A nanobody against the arsenical resistance repressor ArsD

The site on the bacterial repressor ArsD posed a problem of mixed chemistry. Hydrophobic and aromatic side chains, largely on helices, lay next to amides and basic residues, so a binder had to cover greasy surface without stranding the polar groups beside it. Every statement about structure and binding here came from prediction, and nothing was measured.

Target sequence: MKIEFYEPAMCCTTGLCGPSVDERLVRLNEDLRRLQAEEPGITVERYAINQRPFKFRDNADVYKLVTANGKKILPVTTVDGKVVKTRNYPSYDEMRAELDRGTHES

Starting nanobody: QVQLQESGGGSVQAGGSLKLSCAASGRTSGLDVFGWFRQAPGQDREFVATIDRSGSTDYADSVKGRFTISRDNAKNTGYLQMNSLKPEDTAVYYCAAARYEDGETLRLDPYWGQGTQVTVSS

Modelled complex:
């Protein structure tokens, strides 16, 4: 199972552009660590538009959303290629629900 | 419209080095990213490396530690230094460049070069 994050341009070498950006990324990082510890077989990839812009074209649904809505649609999250969240990062519970759905019958 | 011209390809023995160049011409203002991709016969085009306007880089795992991407913003030119080359690196290497911002709109307008052959003999 693969979770992919399509993200806005990241603030550079300091990593600190303000408390709200750090808090959101800190929470996401903690939630991903927890989830990967519980489900070690998951793969997580993150694509910032300034680092991996070509990945945004590899998923047709993501590309359509980004071109139609612009920057404000980011971040976009997919699970096994299916868009599951836009405009904000998914919570732990949201990611857990998607993983449980993916490991059970539809 | 942007044109990309690769140079620096060729043949080299395993363990050797090559440096690829990608010169952009035309309407080059606003090129946010240079990238390199490669395609071996019978395979899909594979990501190699990207570098953004600020110099932030990303690499495919298969080339980390051996390849270095760089850019000269004044010359609108991207470079790929390839060291410790292996026969598995044999491919046509394509330069790519993109804009991804247009005000509040995110657009990805990729431009591709024609490719340059890199051949690594064992």
């Amino acid at each position: 199972m693969k979770i992919e994050f399509y993200e806005p341009a990241m603030c550079c070498t300091t990593g600190l552009c303000g408390p709200s950006v750090d808090e959101r990324l800190v929470r996401l990082n903690e939630d991903l660590r927890r989830l990967q510890a519980e489900e070690p077989g998951i793969t997580v990839e993150r694509y910032a538009i300034n680092q991996r812009p070509f990945k945004f074209r590899d998923n047709a649904d993501v590309y359509k959303l980004v071109t139609a809505n612009g920057k404000k649609i980011l971040p976009v999250t997919t699970v096994d290629g299916k868009v599951v969240k836009t405009r904000n990062y998914p919570s732990y519970d949201e990611m857990r629900a998607e993983l449980d759905r993916g490991t059970h019958e539809s | 419209q942007v044109q990309l011209q690769e140079s620096g390809g060729g043949s080299v023995q395993a363990g050797g080095s090559l440096k690829l160049s990608c010169a952009a011409s035309g309407r080059t203002s606003g090129l946010d990213v240079f990238g390199w991709f490669r395609q071996a016969p019978g395979q899909d085009r594979e990501f190699v490396a990207t570098i953004d306007r600020s110099g932030s880089t990303d690499y495919a795992d298969s080339v980390k530690g051996r390849f270095t991407i760089s850019r000269d913003n004044a010359k609108n030119t991207g470079y790929l230094q390839m060291n410790s080359l292996k026969p598995e690196d044999t491919a046509v290497y394509y330069c790519a460049a993109a804009r991804y911002e247009d005000g509040e709109t995110l657009r990805l307008d990729p431009y591709w070069g024609q490719g340059t052959q890199v051949t690594v003999s064992s």

Residues were numbered sequentially along each chain, not by an antibody scheme. In the starting model, the nanobody's CDR2 faced the target loop N50 to R52, its framework and the base of CDR3 surrounded target F54, and the rest of CDR3 reached toward target Y63 and K71. Each candidate was made from the baseline, the best design up to that point, and compared with it.

Candidate 1. T50L in CDR2 was predicted to weaken binding. The threonine had donated a hydrogen bond to the backbone of target Q51, and with leucine the complex could not be modelled reliably. Leucine is larger and has no hydroxyl, so the lost bond or crowding may have been responsible. The baseline stayed.

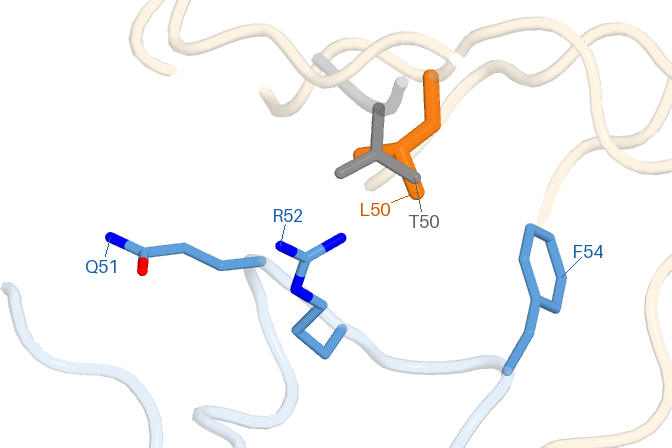
T50L beside target Q51, R52 and F54, with the old side chain in gray, the new one in orange and target residues in blue. In every panel, a dashed line is a polar contact in that particular model; the discussion ignores those that don't recur across predictions.

Candidate 2. With T50Y in CDR2 and L108M in CDR3, computed binding went down. Binder L108 had rested against target P53 and R57, with backbone hydrogen bonds to R57 and Y63, but the variant gave no dependable pose to compare. Tyrosine holds its hydroxyl much farther out than threonine and plausibly could not keep the bond to target Q51, although neither mutation could be blamed alone. Both were dropped.

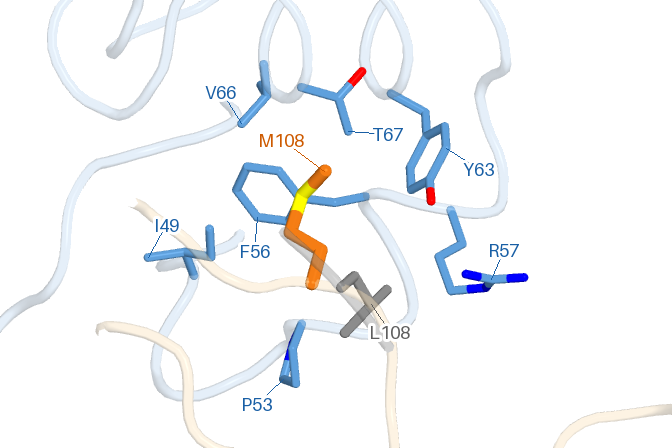
L108M with target I49, P53, F56, R57 and Y63.

Candidate 3. Predicted affinity was lower for D52Y in CDR2 combined with A98W in CDR3. Binder D52 had hydrogen-bonded to target N50, and binder A98 had touched target F54. The variant's placement was uncertain. Large rings may have overfilled either spot, but their effects could not be separated, and neither was kept.

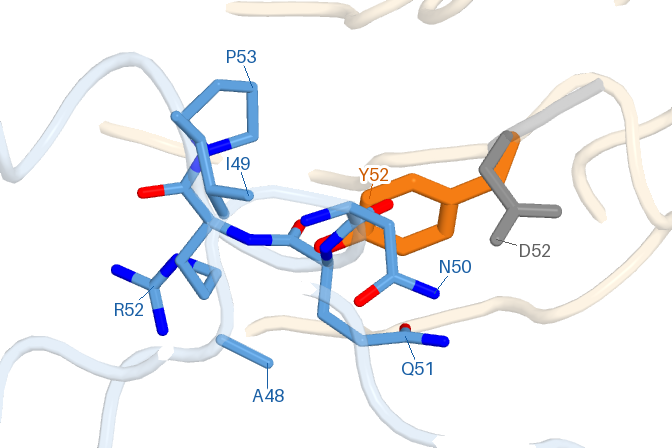
D52Y, with the variant laid onto the earlier design's pose, near target I49, N50, Q51 and R52.

Candidate 4. The pair D52Q and Y100F, in CDR2 and CDR3, was computed to be unfavorable. Binder Y100 had lain against target I49 and N50, the latter also the partner of binder D52. Glutamine removed a charge and added length, while phenylalanine removed a hydroxyl. Either could have disturbed this polar corner, but no trustworthy pose emerged to show which. The starting design remained the baseline.

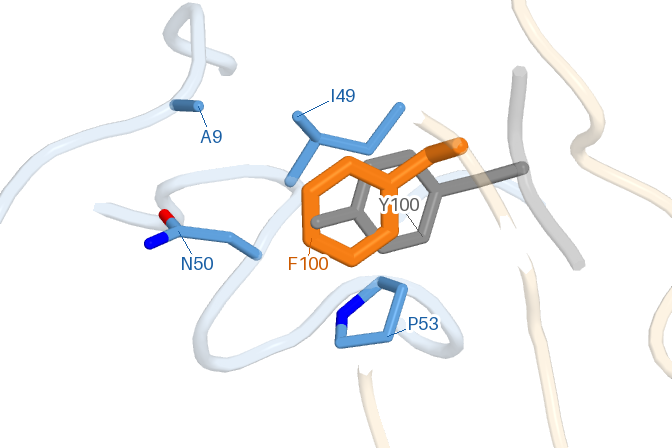
Y100F with target A9, I49, N50 and P53.

Candidate 5. F34M in CDR1 together with A98V in CDR3 was predicted to strengthen binding. Binder position 34 made no stable target contact with either side chain. At position 98, alanine had reached only target F54, whereas valine met P53 as well, suggesting that a modest hydrophobic addition filled spare room. Binder V33 gained target N50, and binder L108 shifted from target P53 toward I49 and F56. Binder S56 lost its hydrogen bond to target Q51, and binder L106 left target L74. Valine offered the more direct explanation, but an indirect effect of methionine could not be excluded. Both mutations entered the baseline.

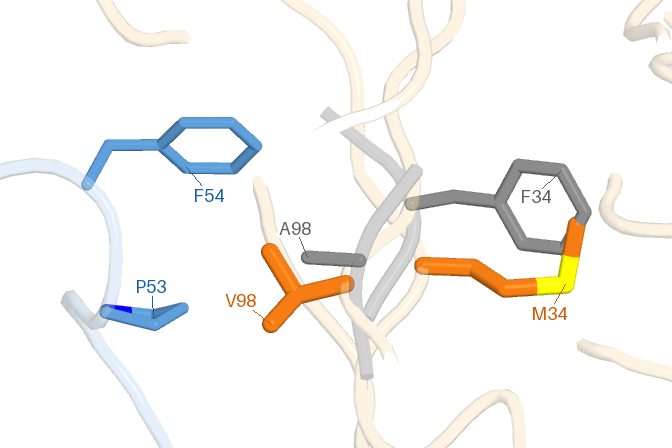
A98V and F34M, shown with target P53 and F54.

Candidate 6. L108F in CDR3 left predicted affinity about the same. Leucine had contacted target I49, F56, R57 and Y63. Phenylalanine kept these, added P53 and V66, and made backbone hydrogen bonds to R57 and Y63. The pocket seemed to accept a ring, but the contacts did not explain why wider coverage brought no gain. Leucine stayed.

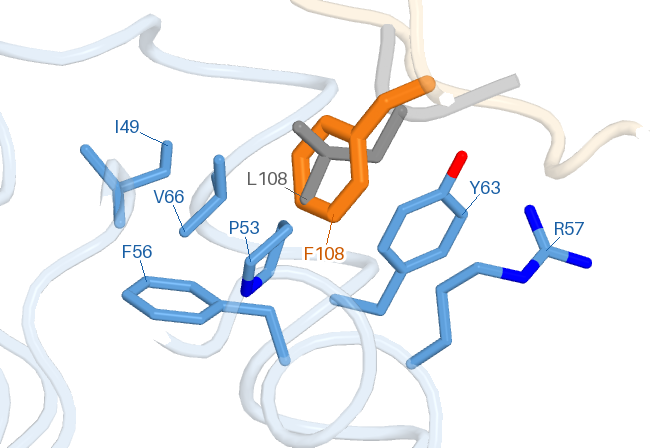
L108F among target I49, P53, F56, R57, Y63 and V66.

Candidate 7. Computed binding went up with L108M alone. Like leucine, methionine touched target I49, F56 and Y63. It also reached P53, and met R57 through a backbone hydrogen bond instead of packing. Its flexible, unbranched chain may have fitted the pocket in a way that let the rest of CDR3 settle: binder Y100 gained target P53, binder T105 gained target A68, and binder L106 formed a main-chain hydrogen bond with target T67. Binder L106 and P110 lost target I49 and F54, respectively. The mutation was carried forward, and in hindsight it made T50Y the likelier cause of the outcome in candidate 2, though the backgrounds differed.

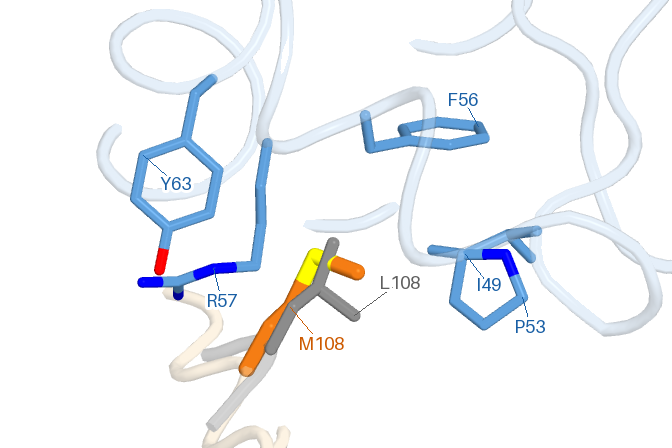
L108M among target I49, P53, F56, R57 and Y63.

Candidate 8. A96F, at the base of CDR3, was expected to hurt binding severely. Alanine had sat directly against target F54, and with phenylalanine no credible complex was found. The target's ring probably needed the space that the small side chain left open. The baseline was unchanged.

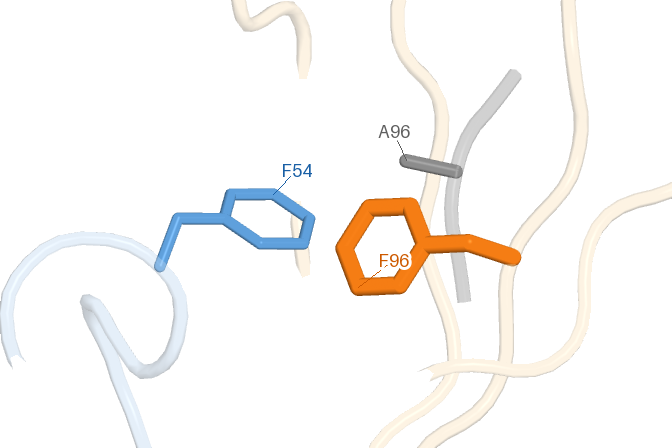
A96F next to target F54.

Candidate 9. Predicted affinity was higher with P110F in CDR3. Proline had by then touched only target R57, whereas phenylalanine spanned F54, R57 and Y63. An aromatic ring suits such a patch, since it can lie against both other rings and an arginine side chain. Binder Y100 also gained target K71, while binder M108 lost its backbone hydrogen bond to target R57. This design became the baseline.

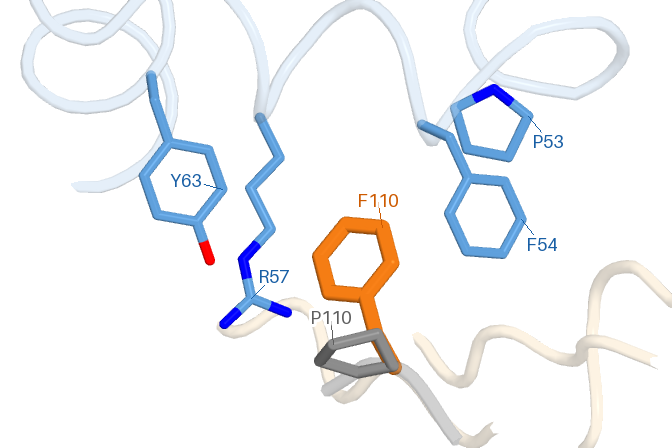
P110F with target P53, F54, R57 and Y63.

Candidate 10. D102E plus T105G, both in CDR3, made no appreciable difference to computed binding. Binder D102 had touched target K71, and the longer glutamate added a salt bridge to it. Binder T105 had leaned on target A68, whereas glycine only grazed T67 to G70. Binder T50 and Y100 lost packing with target Q51 and K71, respectively. Gains and losses may have cancelled, and neither mutation was adopted.

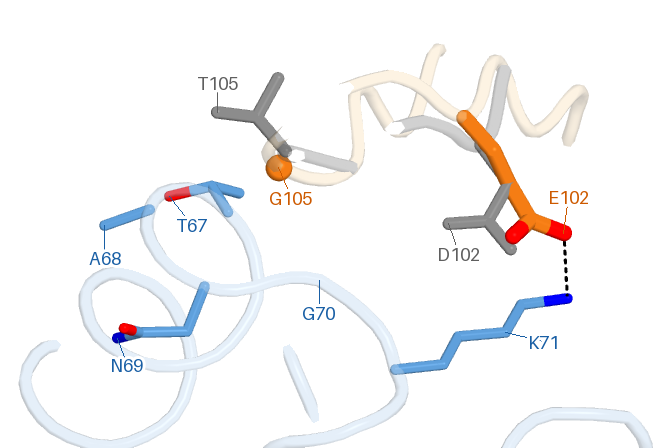
T105G and D102E along target T67, A68, N69, G70 and K71.

Candidate 11. D102E by itself was also computed to be neutral. The salt bridge to target K71 appeared again, while binder Y100 lost target P53. Ion pairs near solvent often add little, because water already stabilizes both charges, and that may have applied here. Aspartate was retained.

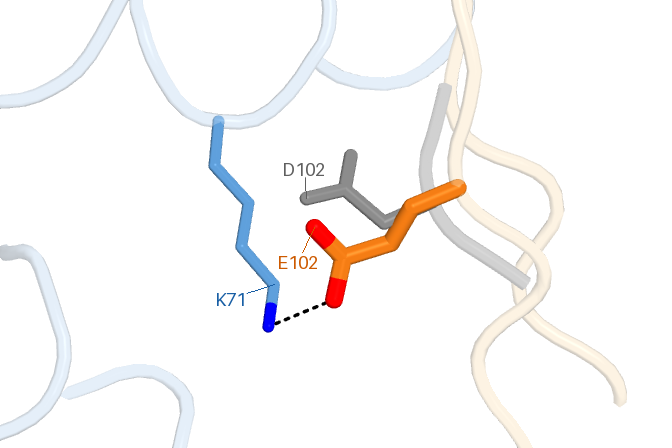
D102E beside target K71.

Candidate 12. Computed binding went down with F110T. Threonine still touched target F54 and R57 but no longer reached Y63. Hydrogen bonds returned between binder S56 and target Q51 and between the binder M108 backbone and target R57, without making up the difference. Both proline and threonine had thus trailed phenylalanine, which suggested that the ring's reach to target Y63 mattered. Phenylalanine stayed.

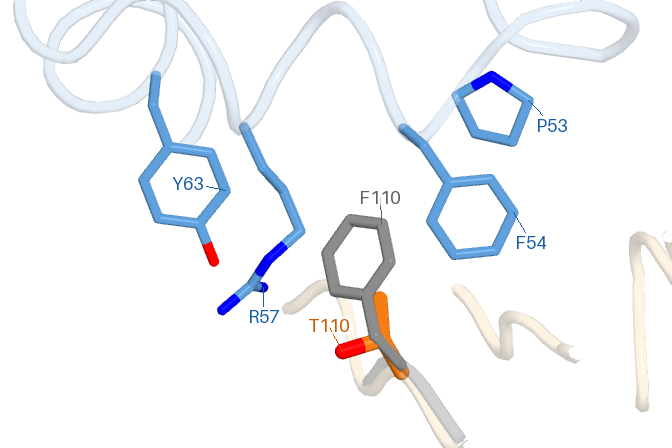
F110T with target P53, F54, R57 and Y63.

Candidate 13. Y59R in CDR2 was predicted neither to strengthen nor to weaken binding. Tyrosine had only brushed target R52, and arginine had no lasting target contact, so the new charge was probably too peripheral to matter. It was not kept.

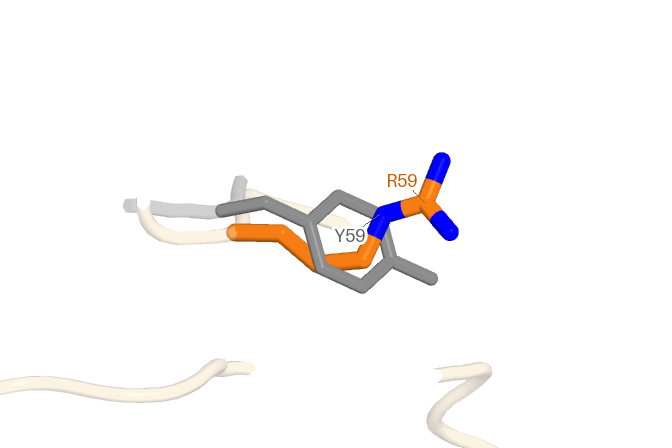
Y59R, with no target residue close enough to be drawn.

Candidate 14. Predicted affinity held steady with E104D in CDR3. Glutamate had skimmed target A68, N69 and G70, and aspartate did the same while also coming near K72. Shortening an acid so loosely engaged apparently changed little, and the baseline stood.

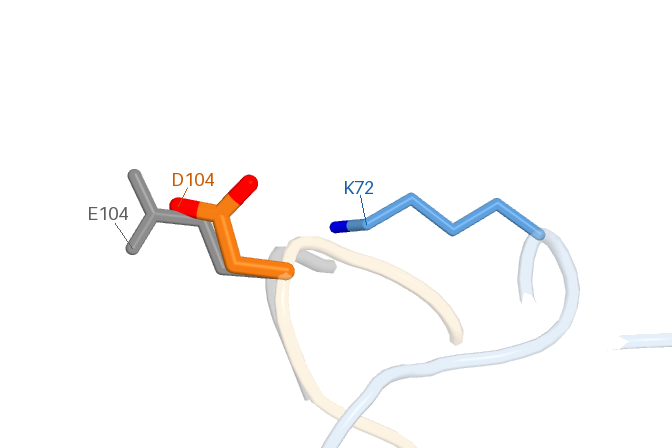
E104D near target K72.

Candidate 15. With Y59K, computed binding stayed roughly level. Like arginine, lysine gave up the tyrosine's faint contact with target R52 and found no stable replacement, and binder T50 lost its packing with target Q51. The position again appeared to lie outside the working interface. Tyrosine remained.

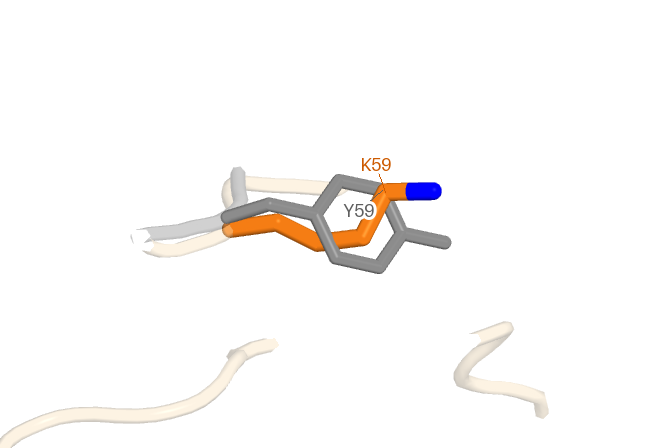
Y59K, with no target residue near enough to be shown.

Candidate 16. E104P with T105G in CDR3 was expected neither to help nor to hurt. Proline stayed as loosely placed over target A68 to G70 as glutamate had been, and glycine traded threonine's contact with target A68 for glancing ones from V66 to G70. Binder T50 lost packing with target Q51, binder S56 its hydrogen bond to the target C11 backbone, and binder D102 its contact with target K71. The tolerance of these changes suggested that they involved the margins of the interface. Neither mutation was adopted.

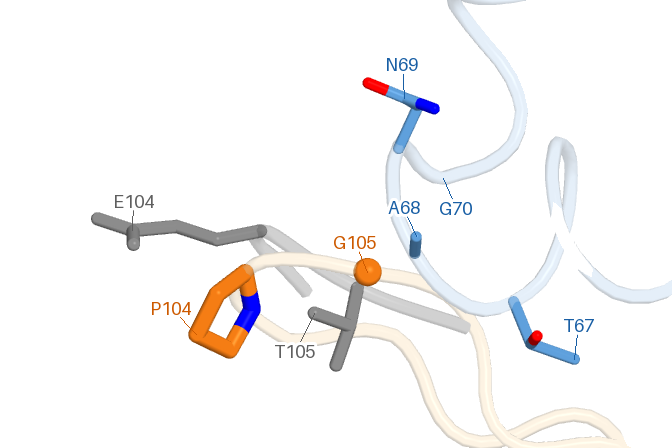
T105G and E104P along target T67, A68, N69 and G70.

The best design overall was candidate 9, carrying F34M, A98V, L108M and P110F. Its predicted binding was far better than that of the starting nanobody, and its interface was modelled with moderate confidence.

Final nanobody: QVQLQESGGGSVQAGGSLKLSCAASGRTSGLDVMGWFRQAPGQDREFVATIDRSGSTDYADSVKGRFTISRDNAKNTGYLQMNSLKPEDTAVYYCAAVRYEDGETLRMDFYWGQGTQVTVSS

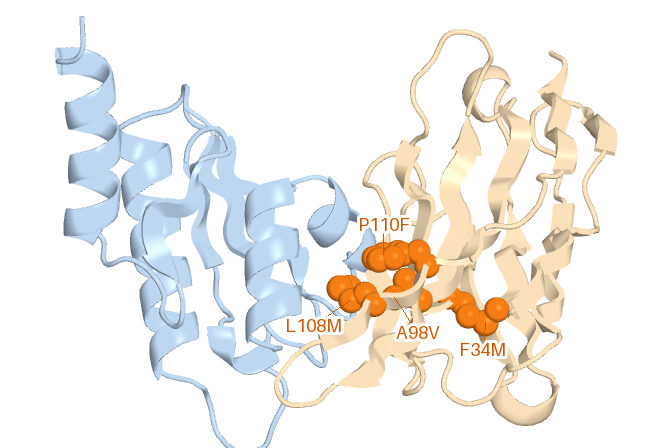
The whole final complex, with the target in pale blue, the binder in pale orange and side chains that differ from the start as orange spheres.

The predictions favored close hydrophobic coverage of target I49, P53, F54 and Y63. On the binder, that meant a flexible methionine at 108 and an aromatic ring at 110 spanning target F54, R57 and Y63. Around target F54, they favored a small alanine at binder 96 beside framework F37 and W112, and valine at 98, which was tested only together with M34. At the polar loop, they favored keeping binder T50 and D52, short hydrogen-bonding partners for target Q51 and N50. Binder D58, paired with target R52, and binder Y100, hydrogen-bonded to the target I49 backbone, also served the final interface, though neither was tested alone.

The substitutions tried at binder 59, 102, 104 and 105 offered no predicted gain, even when they added a salt bridge. The changes to avoid were bulk at binder 50 or 96 and loss of the ring at 110. Replacing binder D52, placing tryptophan at 98 and removing the hydroxyl of Y100 were disfavored with less certainty, because each appeared only in a pair of mutations.